Designing a nanobody against an algal YCII-related protein

A tryptophan on a beta strand is the most distinctive residue of this site, which also takes in a neighboring loop and helices bearing glutamates and glutamines. The target is a YCII-related domain-containing protein from core chlorophytes, possibly just one domain of it, and the binder is a nanobody. All structures and outcomes here are computed, and none has been measured.

Target: MASAAAAPPPTKYFLLEYKYVPDILEKRGPFRAAHIEGAKKQAEAGKMVLGGAFGESPEGALFVFRDTTAEEVEKFVQADPYVQNGLVPSWKIKPYAVVVGPHA

Starting nanobody: QVQLQESGGGLVQAGGSLRLSCAASEHPSSSYLLGWFRQAPGKEREFVAAIFVSSGNAYYADSVKGRFTISRDNAKRTQYLQMSSLKPEDTAVYYCAATRVTGGGWTVEGWSYWGQGTQVTVSS

Predicted complex (target, then binder):
Amino acid sequence: MASAAAAPPPTKYFLLEYKYVPDILEKRGPFRAAHIEGAKKQAEAGKMVLGGAFGESPEGALFVFRDTTAEEVEKFVQADPYVQNGLVPSWKIKPYAVVVGPHA
Amino acid sequence: QVQLQESGGGLVQAGGSLRLSCAASEHPSSSYLLGWFRQAPGKEREFVAAIFVSSGNAYYADSVKGRFTISRDNAKRTQYLQMSSLKPEDTAVYYCAATRVTGGGWTVEGWSYWGQGTQVTVSS
């Protein structure tokens, strides 16, 4: 029988997507340093592959977590001063299957 | 599957207080966000308040800050909305809601479980 035990277990990834308020650039100032520091700690721990804003305004943010659980990403959301202070009217956490690229 | 049931709505004079209750069919886990929304006649359902089960941190719409308090009693599987200094503008059907933190926020589309609503009418 071909054994899947010879292959390492797949790395678990999660996407965290934020939707920002339309006036995020006007409002984020008091919270931005702590927000970025929280993301940097995740990256330094090997838990965040990418984190960035998207869209022209920007519209939102996308964070790619790895080697973690949905519950740990939930803790990141709850601790984020952007969420705590109303800058993120909605967010989603989704499992993410990486099939191509240097992280596959 | 969480089922939610509100109670405590009614008629109250402006300046008065009410406490709404919402019983859940199951204990919400620490990965839940609990909340209240309201819908006035002819308007869209709007966010009122939310609380994270894990931390107890609460968030409020600007229109109710300082007047409303969301809380929970996990032993009784119940969340509450204490409403004070009520205004005629607070007249609405109030809905309790719950969702996993995996998809949350202050708009209706992030919420998975809803009660049937309880009417609050604030007379002038």
């Amino acid at each position: 029988m071909a054994s899947a035990a010879a292959a390492p277990p797949p790395t678990k990834y999660f996407l965290l997507e934020y939707k920002y308020v339309p006036d995020i650039l006007e409002k984020r100032g008091p919270f931005r340093a702590a927000h970025i520091e929280g993301a940097k700690k995740q990256a330094e721990a090997g838990k965040m592959v990418l984190g960035g804003a998207f869209g022209e305004s920007p519209e939102g943010a996308l964070f790619v977590f790895r080697d973690t659980t949905a519950e740990e990403v939930e803790k990141f959301v709850q601790a984020d001063p952007y969420v705590q202070n109303g800058l993120v009217p909605s967010w989603k956490i989704k499992p993410y299957a990486v099939v191509v690229g240097p992280h596959a | 599957q969480v089922q939610l049931q509100e109670s405590g709505g009614g008629l109250v004079q402006a300046g008065g207080s009410l406490r709404l209750s919402c019983a859940a069919s199951e204990h919400p886990s620490s990965s839940y966000l609990l909340g209240w929304f309201r819908q006035a006649p002819g308007k869209e359902r709007e966010f009122v308040a939310a609380i994270f089960v894990s931390s107890g941190n609460a968030y409020y719409a600007d229109s109710v800050k300082g007047r409303f308090t969301i809380s929970r009693d996990n032993a009784k599987r119940t969340q509450y909305l204490q409403m004070s200094s009520l205004k005629p503008e607070d007249t609405a059907v109030y809905y309790c809601a719950a969702t996993r933190v995996t998809g949350g926020g202050w708009t209706v589309e992030g919420w998975s479980y809803w009660g049937q609503g309880t009417q609050v009418t604030v007379s002038s």

Numbering runs sequentially along each chain, without an antibody scheme. In the starting model, the binder's CDR3 forms backbone hydrogen bonds with the target's P89, W91 and I93, while CDR1 and CDR2 also touch W91 and CDR2 reaches Q78 and Q84. Each variant edits the binder and is compared with the current lead, the best design so far.

Problem: The binder's S54 in CDR2 hydrogen-bonds to the target's Q78, while T102 and G104 in CDR3 pair backbones with the target's I93 and W91, respectively. What does S54H+T102H+G104M do?

Solution: Computed binding goes down sharply, and the nanobody can no longer be placed reliably. Added bulk may disturb the backbone pairing, but the edits cannot be judged separately.

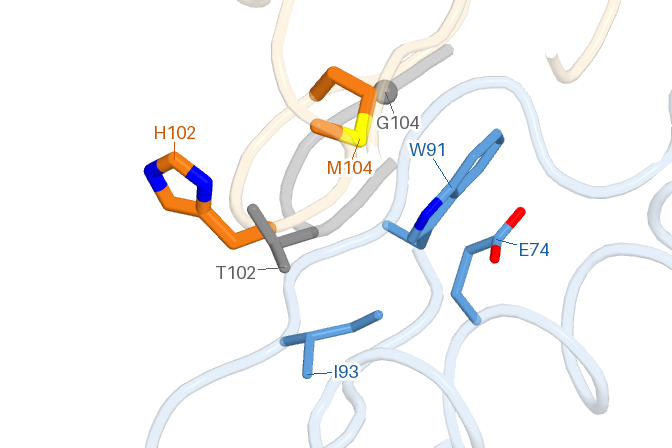
T102H and G104M near the target's E74, W91 and I93, with old side chains gray, new ones orange and target residues blue. Each close-up shows one of several predicted models, with close polar atoms joined by dashes; the discussion ignores those that don't recur across predictions.

Problem: In CDR1, S31 only grazes the target's E74, and A58 in CDR2 makes no lasting contact. How does S31R+A58T fare?

Solution: It ranks better and becomes the current lead. R31 lies against the target's E74 and forms a salt bridge with it, T58 stays out of contact, and the binder's Y59 gains the target's N85 and G86. A long, positive side chain meeting an acidic helix is the likeliest reason, though neither edit is tested alone.

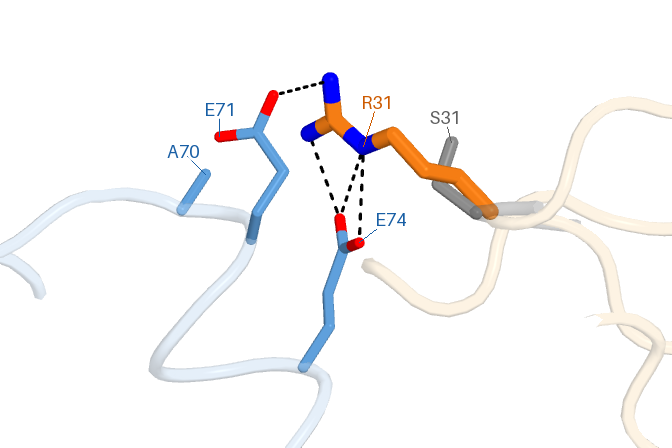
S31R beside the target's A70, E71 and E74.

Problem: The binder's G104 shares a backbone hydrogen bond with the target's W91. What happens with G104F alone?

Solution: The edit is predicted to destabilize the complex severely, and no dependable binding mode emerges. Glycine lets a backbone approach closely, and a phenyl ring probably prevents that.

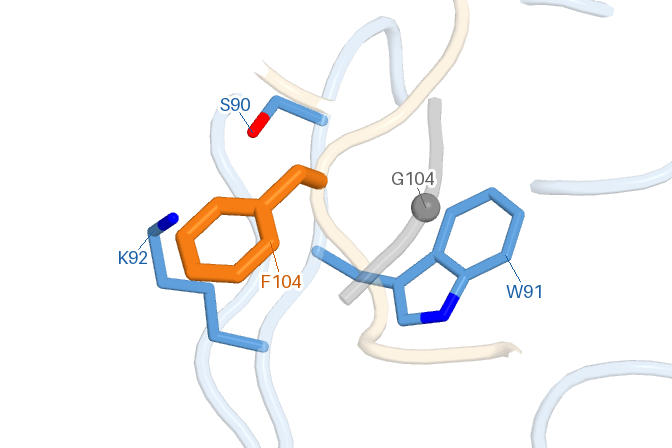
G104F laid onto the earlier design's pose, with the target's S90, W91 and K92.

Problem: The binder's R31 forms a salt bridge with the target's E74, S54 hydrogen-bonds to Q78, and N57 in CDR2 brushes Q78 and Q84. Where does R31K+S54I+N57P lead?

Solution: It ranks far worse, with its position on the target uncertain. Lysine keeps the charge but has less reach, isoleucine lacks serine's hydroxyl, and proline constrains the loop. Any of these could be responsible.

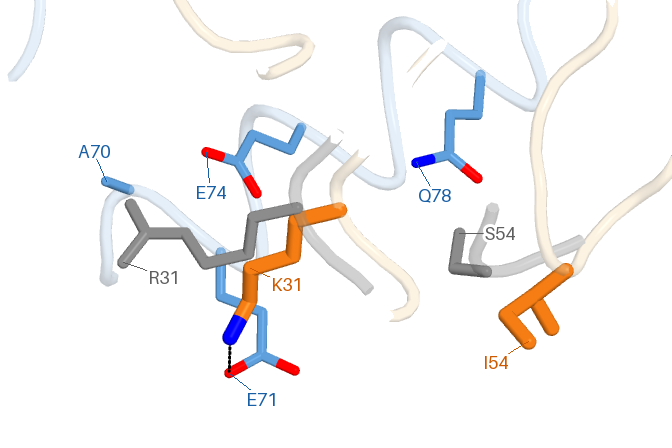
R31K and S54I with the target's A70, E71, E74 and Q78.

Problem: Y59 in CDR2 rests against the target's Q84, N85 and G86. In CDR3, V101 touches the target's E74 and hydrogen-bonds to W91 through its backbone, while G105 skims P89, S90 and W91. What follows from Y59L+V101Y+G105S?

Solution: Computed binding falls steeply, and the model settles on no trustworthy arrangement. Losing a broad ring in CDR2 or crowding CDR3 might each explain it.

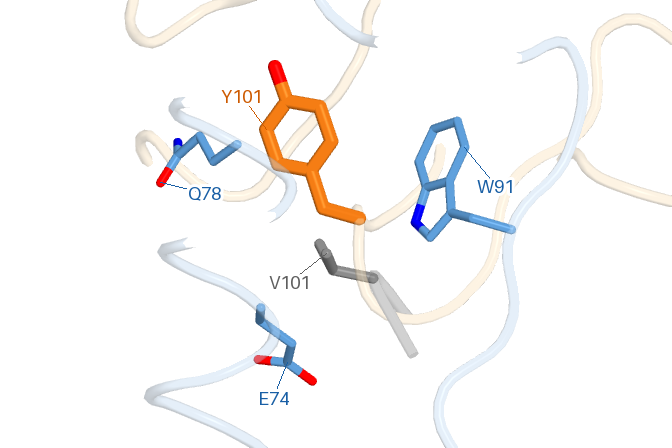
V101Y among the target's E74, Q78 and W91.

Problem: W106 in CDR3 contacts the target's V83, G86 and W91, hydrogen-bonds to the backbone of V83, and pairs its own backbone with P89. What is the effect of W106T?

Solution: This edit is predicted to stabilize the complex greatly, and the variant becomes the current lead. T106 keeps only the backbone bond to the target's P89, but CDR2 shifts. The binder's F52 now reaches V83, Y59 trades N85 and G86 for W91, and the backbone of S55 bonds to Q78 as S54 lets go. The bulky indole may have been keeping CDR2 from a closer fit, so a residue with many contacts can still be worth replacing.

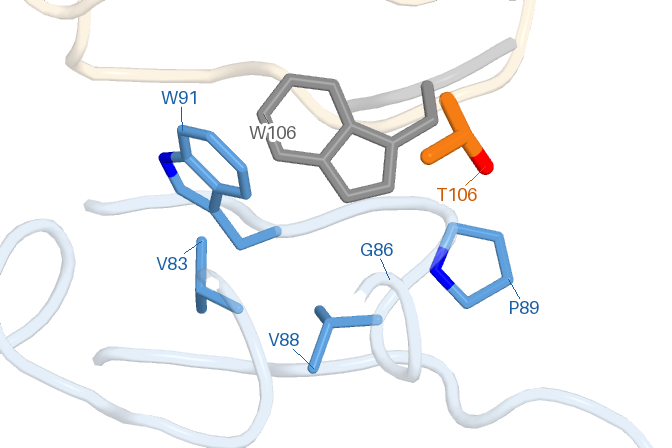
W106T with the target's V83, G86, V88, P89 and W91.

Problem: The binder's V101 sits against the target's E74, its backbone bonded to W91. How does V101H compare?

Solution: It ranks much worse and yields no credible complex. Together with the earlier tyrosine variant, this suggests that the space suits a compact, branched side chain better than a ring.

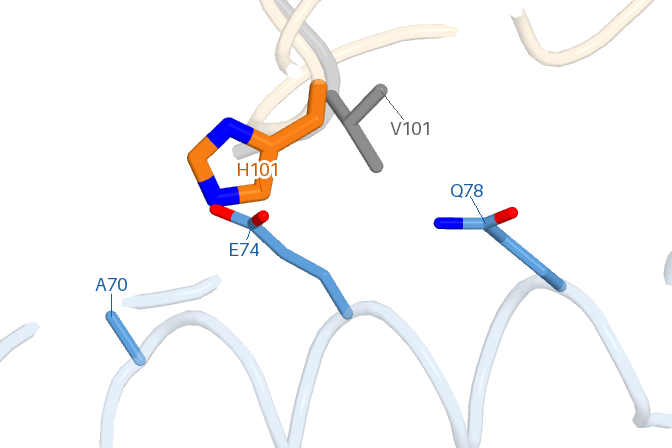
V101H laid onto the earlier design's pose, near the target's A70, E74 and Q78.

Problem: The binder's G104 still pairs its backbone with the target's W91. What does G104L bring?

Solution: Computed binding drops heavily, and the placement becomes unreliable. An aliphatic side chain apparently fits here no more easily than an aromatic one.

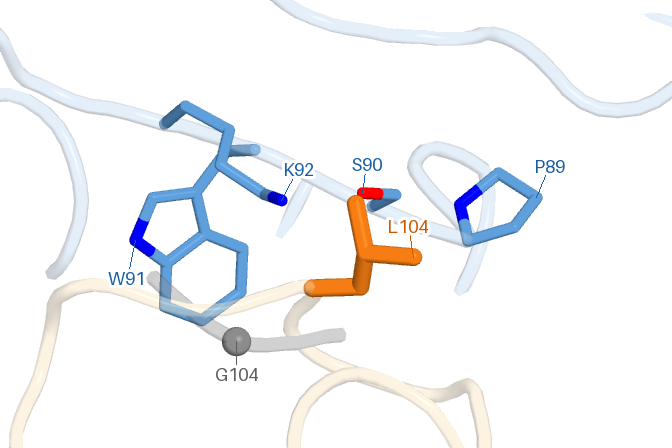
G104L laid onto the earlier design's pose, with the target's P89, S90, W91 and K92.

Problem: In the current lead, R31 forms salt bridges with the target's E71 and E74, and T106 pairs backbones with P89. What happens when R31S+T106W restores the starting residues?

Solution: The pair is predicted to destabilize the complex strongly. S31 hardly reaches the target's E74, and W106 returns to V83 and W91. The binder's S54 regains Q78 and T102 leans on I93, but F52 loses V83, and S55 and N57 lose their hydrogen bonds to Q78. This fits the idea that W106 displaces CDR2, although the lost salt bridges may also count.

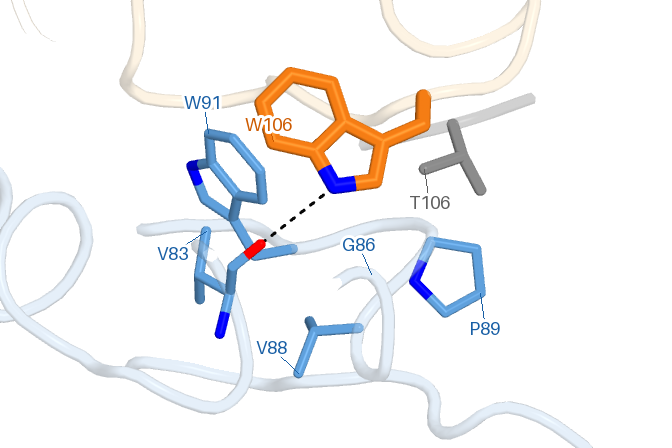
T106W with the target's V83, G86, V88, P89 and W91.

Problem: L33 in CDR1 makes a nonpolar contact with the target's W91. How does L33F perform?

Solution: The variant ranks far worse, and the model cannot dock it with confidence. Aromatic rings often pair well, but this one may be too large or rigid for the space leucine fills.

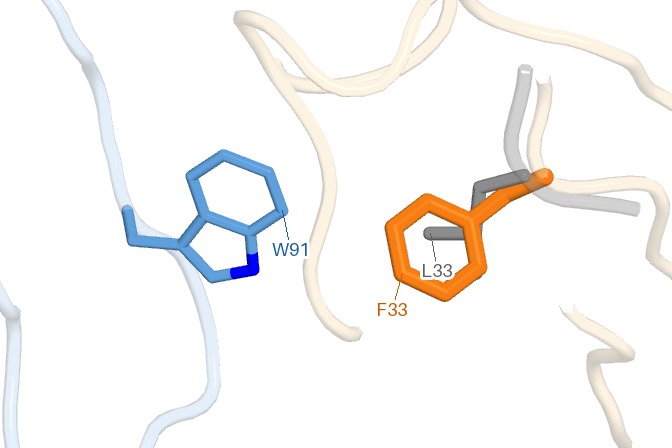
L33F next to the target's W91.

Problem: The binder's G104 meets the target's W91 backbone to backbone. What comes of G104S?

Solution: Computed binding goes down by a wide margin. S104 keeps the hydrogen bond and adds contact with the target's W91, so the contacts do not explain the loss. Even a small side chain may strain a backbone shape that glycine adopts easily.

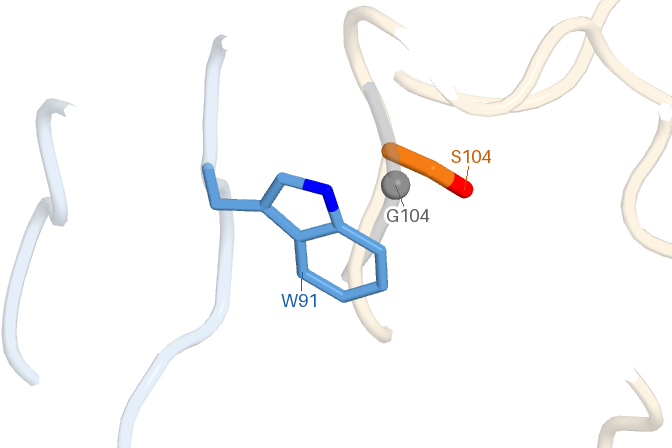
G104S beside the target's W91.

Problem: In CDR3, T102 pairs backbones with the target's I93, and G103 lightly touches W91 and K92. What does T102Y+G103L change?

Solution: The ranking is about level, so the current lead stays. Y102 preserves the bond to the target's I93, and L103 lies against K92. These positions seem to have room for large side chains, though this pair brings no clear benefit.

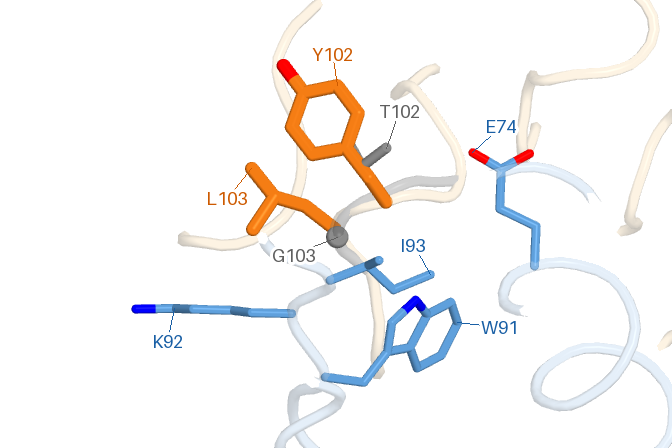
T102Y and G103L with the target's E74, W91, K92 and I93.

Problem: T107 in CDR3 has only a faint contact with the target's P89. What is the result of T107F?

Solution: The edit is predicted to destabilize the complex markedly, leaving no well-defined docking. The old contact offers little explanation; perhaps the ring alters the shape of CDR3.

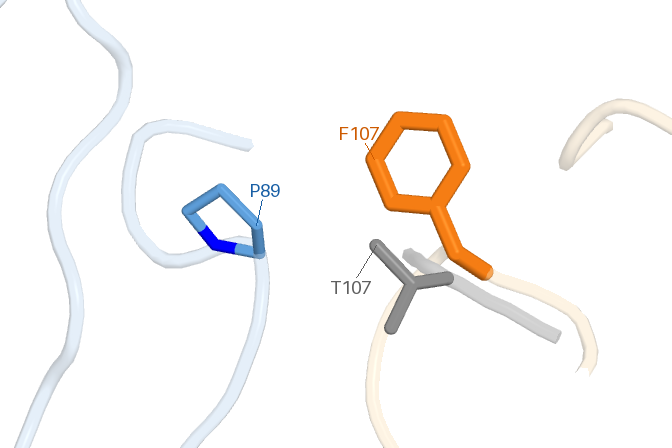
T107F laid onto the earlier design's pose, near the target's P89.

Problem: The binder's L33 lies against the target's W91. Where does L33G leave the design?

Solution: It ranks much worse. G33 holds no stable contact, and the interface rearranges: the binder's F52, V53 and S54 reach the target's E71 and E74 region, while F52 leaves V83 and R31 loses its E74 salt bridge and its close contact with E71. Leucine probably helps seat the nanobody on the tryptophan.

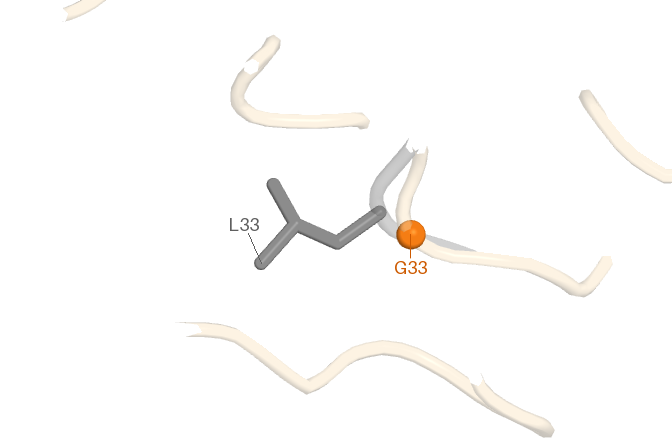
L33G with the old binder laid onto the new pose, where no target residue is close enough to be drawn.

Problem: The binder's L33 touches the target's W91, and T107 just reaches P89. How does L33E+T107Y turn out?

Solution: Computed binding goes far down, and the nanobody binds in a different orientation in the model. E33 still meets the target's W91, while Y107 lands on K94 and P95. A charge in a nonpolar spot and another ring at position 107 are both plausible causes.

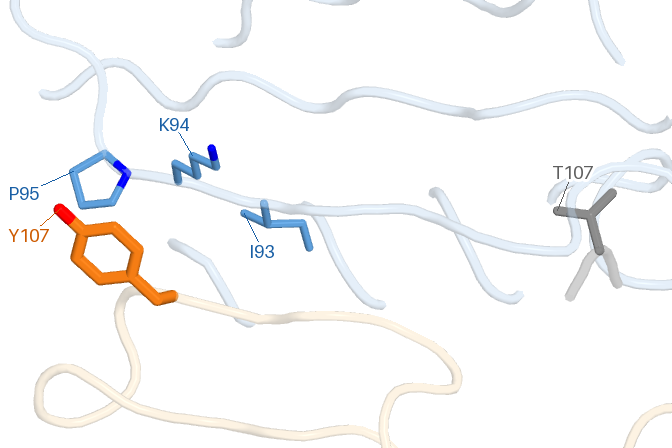
T107Y with the old binder laid onto the new pose, near the target's I93, K94 and P95.

Problem: S55 in CDR2 hydrogen-bonds to the target's Q78 through backbone and side chain. The binder's T102 pairs with the target's I93, and G103 grazes W91 and K92. What does S55Q+T102L+G103Q do?

Solution: The set is predicted to stabilize the complex, and it becomes the current lead. Q55 keeps the backbone bond and rests along the target's Q78, L102 keeps its pairing and adds nonpolar contact with I93, and Q103 lies against K92. The binder's N57 exchanges a hydrogen bond for simple contact with Q78. Longer side chains probably cover more surface while sparing the backbone bonds, but no single edit can claim the gain.

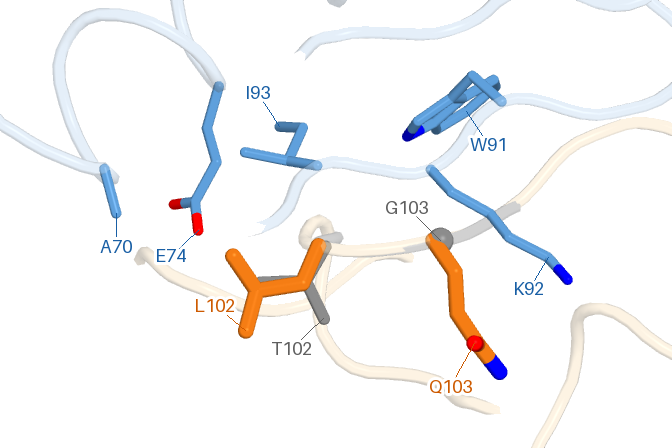
T102L and G103Q with the target's A70, E74, W91, K92 and I93.

Problem: The binder's T107 remains at the fringe of the target's P89. What about T107N?

Solution: Computed binding is essentially unchanged, and the edit is not kept. N107 sits against the target's P89 and pairs backbones with it. A modest polar residue seems tolerated, but the new contacts bring no evident gain.

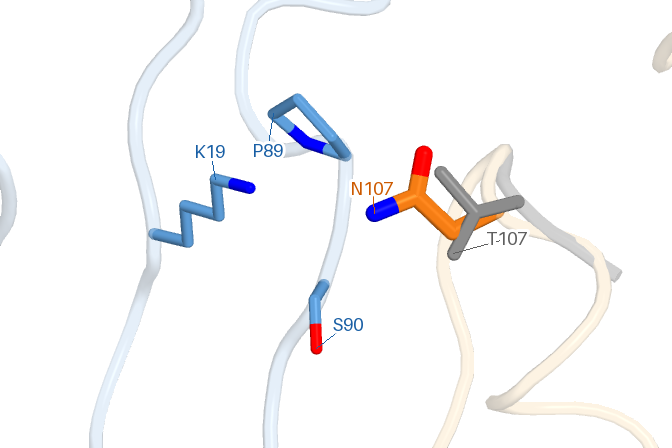
T107N near the target's K19, P89 and S90.

The best design overall carries S31R+S55Q+A58T+T102L+G103Q+W106T. It ranks far better than the start, and its interface is predicted with confidence.

Final nanobody: QVQLQESGGGLVQAGGSLRLSCAASEHPSSRYLLGWFRQAPGKEREFVAAIFVSQGNTYYADSVKGRFTISRDNAKRTQYLQMSSLKPEDTAVYYCAATRVLQGGTTVEGWSYWGQGTQVTVSS

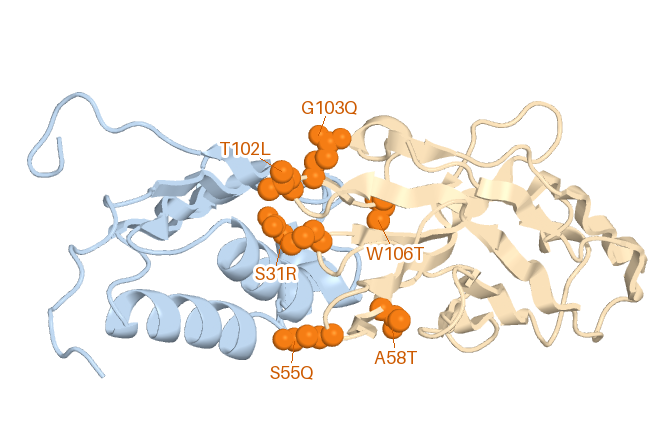
The final complex, with the target pale blue, the binder pale orange and side chains that differ from the start as orange spheres.

The predictions favor a binder whose CDR3 follows the target's strand, with backbone bonds from positions 101 and 104 to W91, from 102 to I93 and from 106 to P89. They favor compact valine at 101, glycine at 104 and threonine over tryptophan at 106. Positions 102 and 103 accept longer side chains, with leucine and glutamine covering the target's I93 and K92 in the best design.

Around the target's W91, the preferred arrangement has the binder's L33 together with the aromatic F52 and Y59, which also cover the target's V83. On the helix, it has arginine at binder position 31 facing the acidic E71 and E74, and the polar Q55 and N57 against Q78, though these choices are never tested singly. The predictions argue against any of the side chains tried at 104, rings at 101 or 107, a bulky indole at 106, and replacing L33 with something larger, smaller or, less certainly, charged.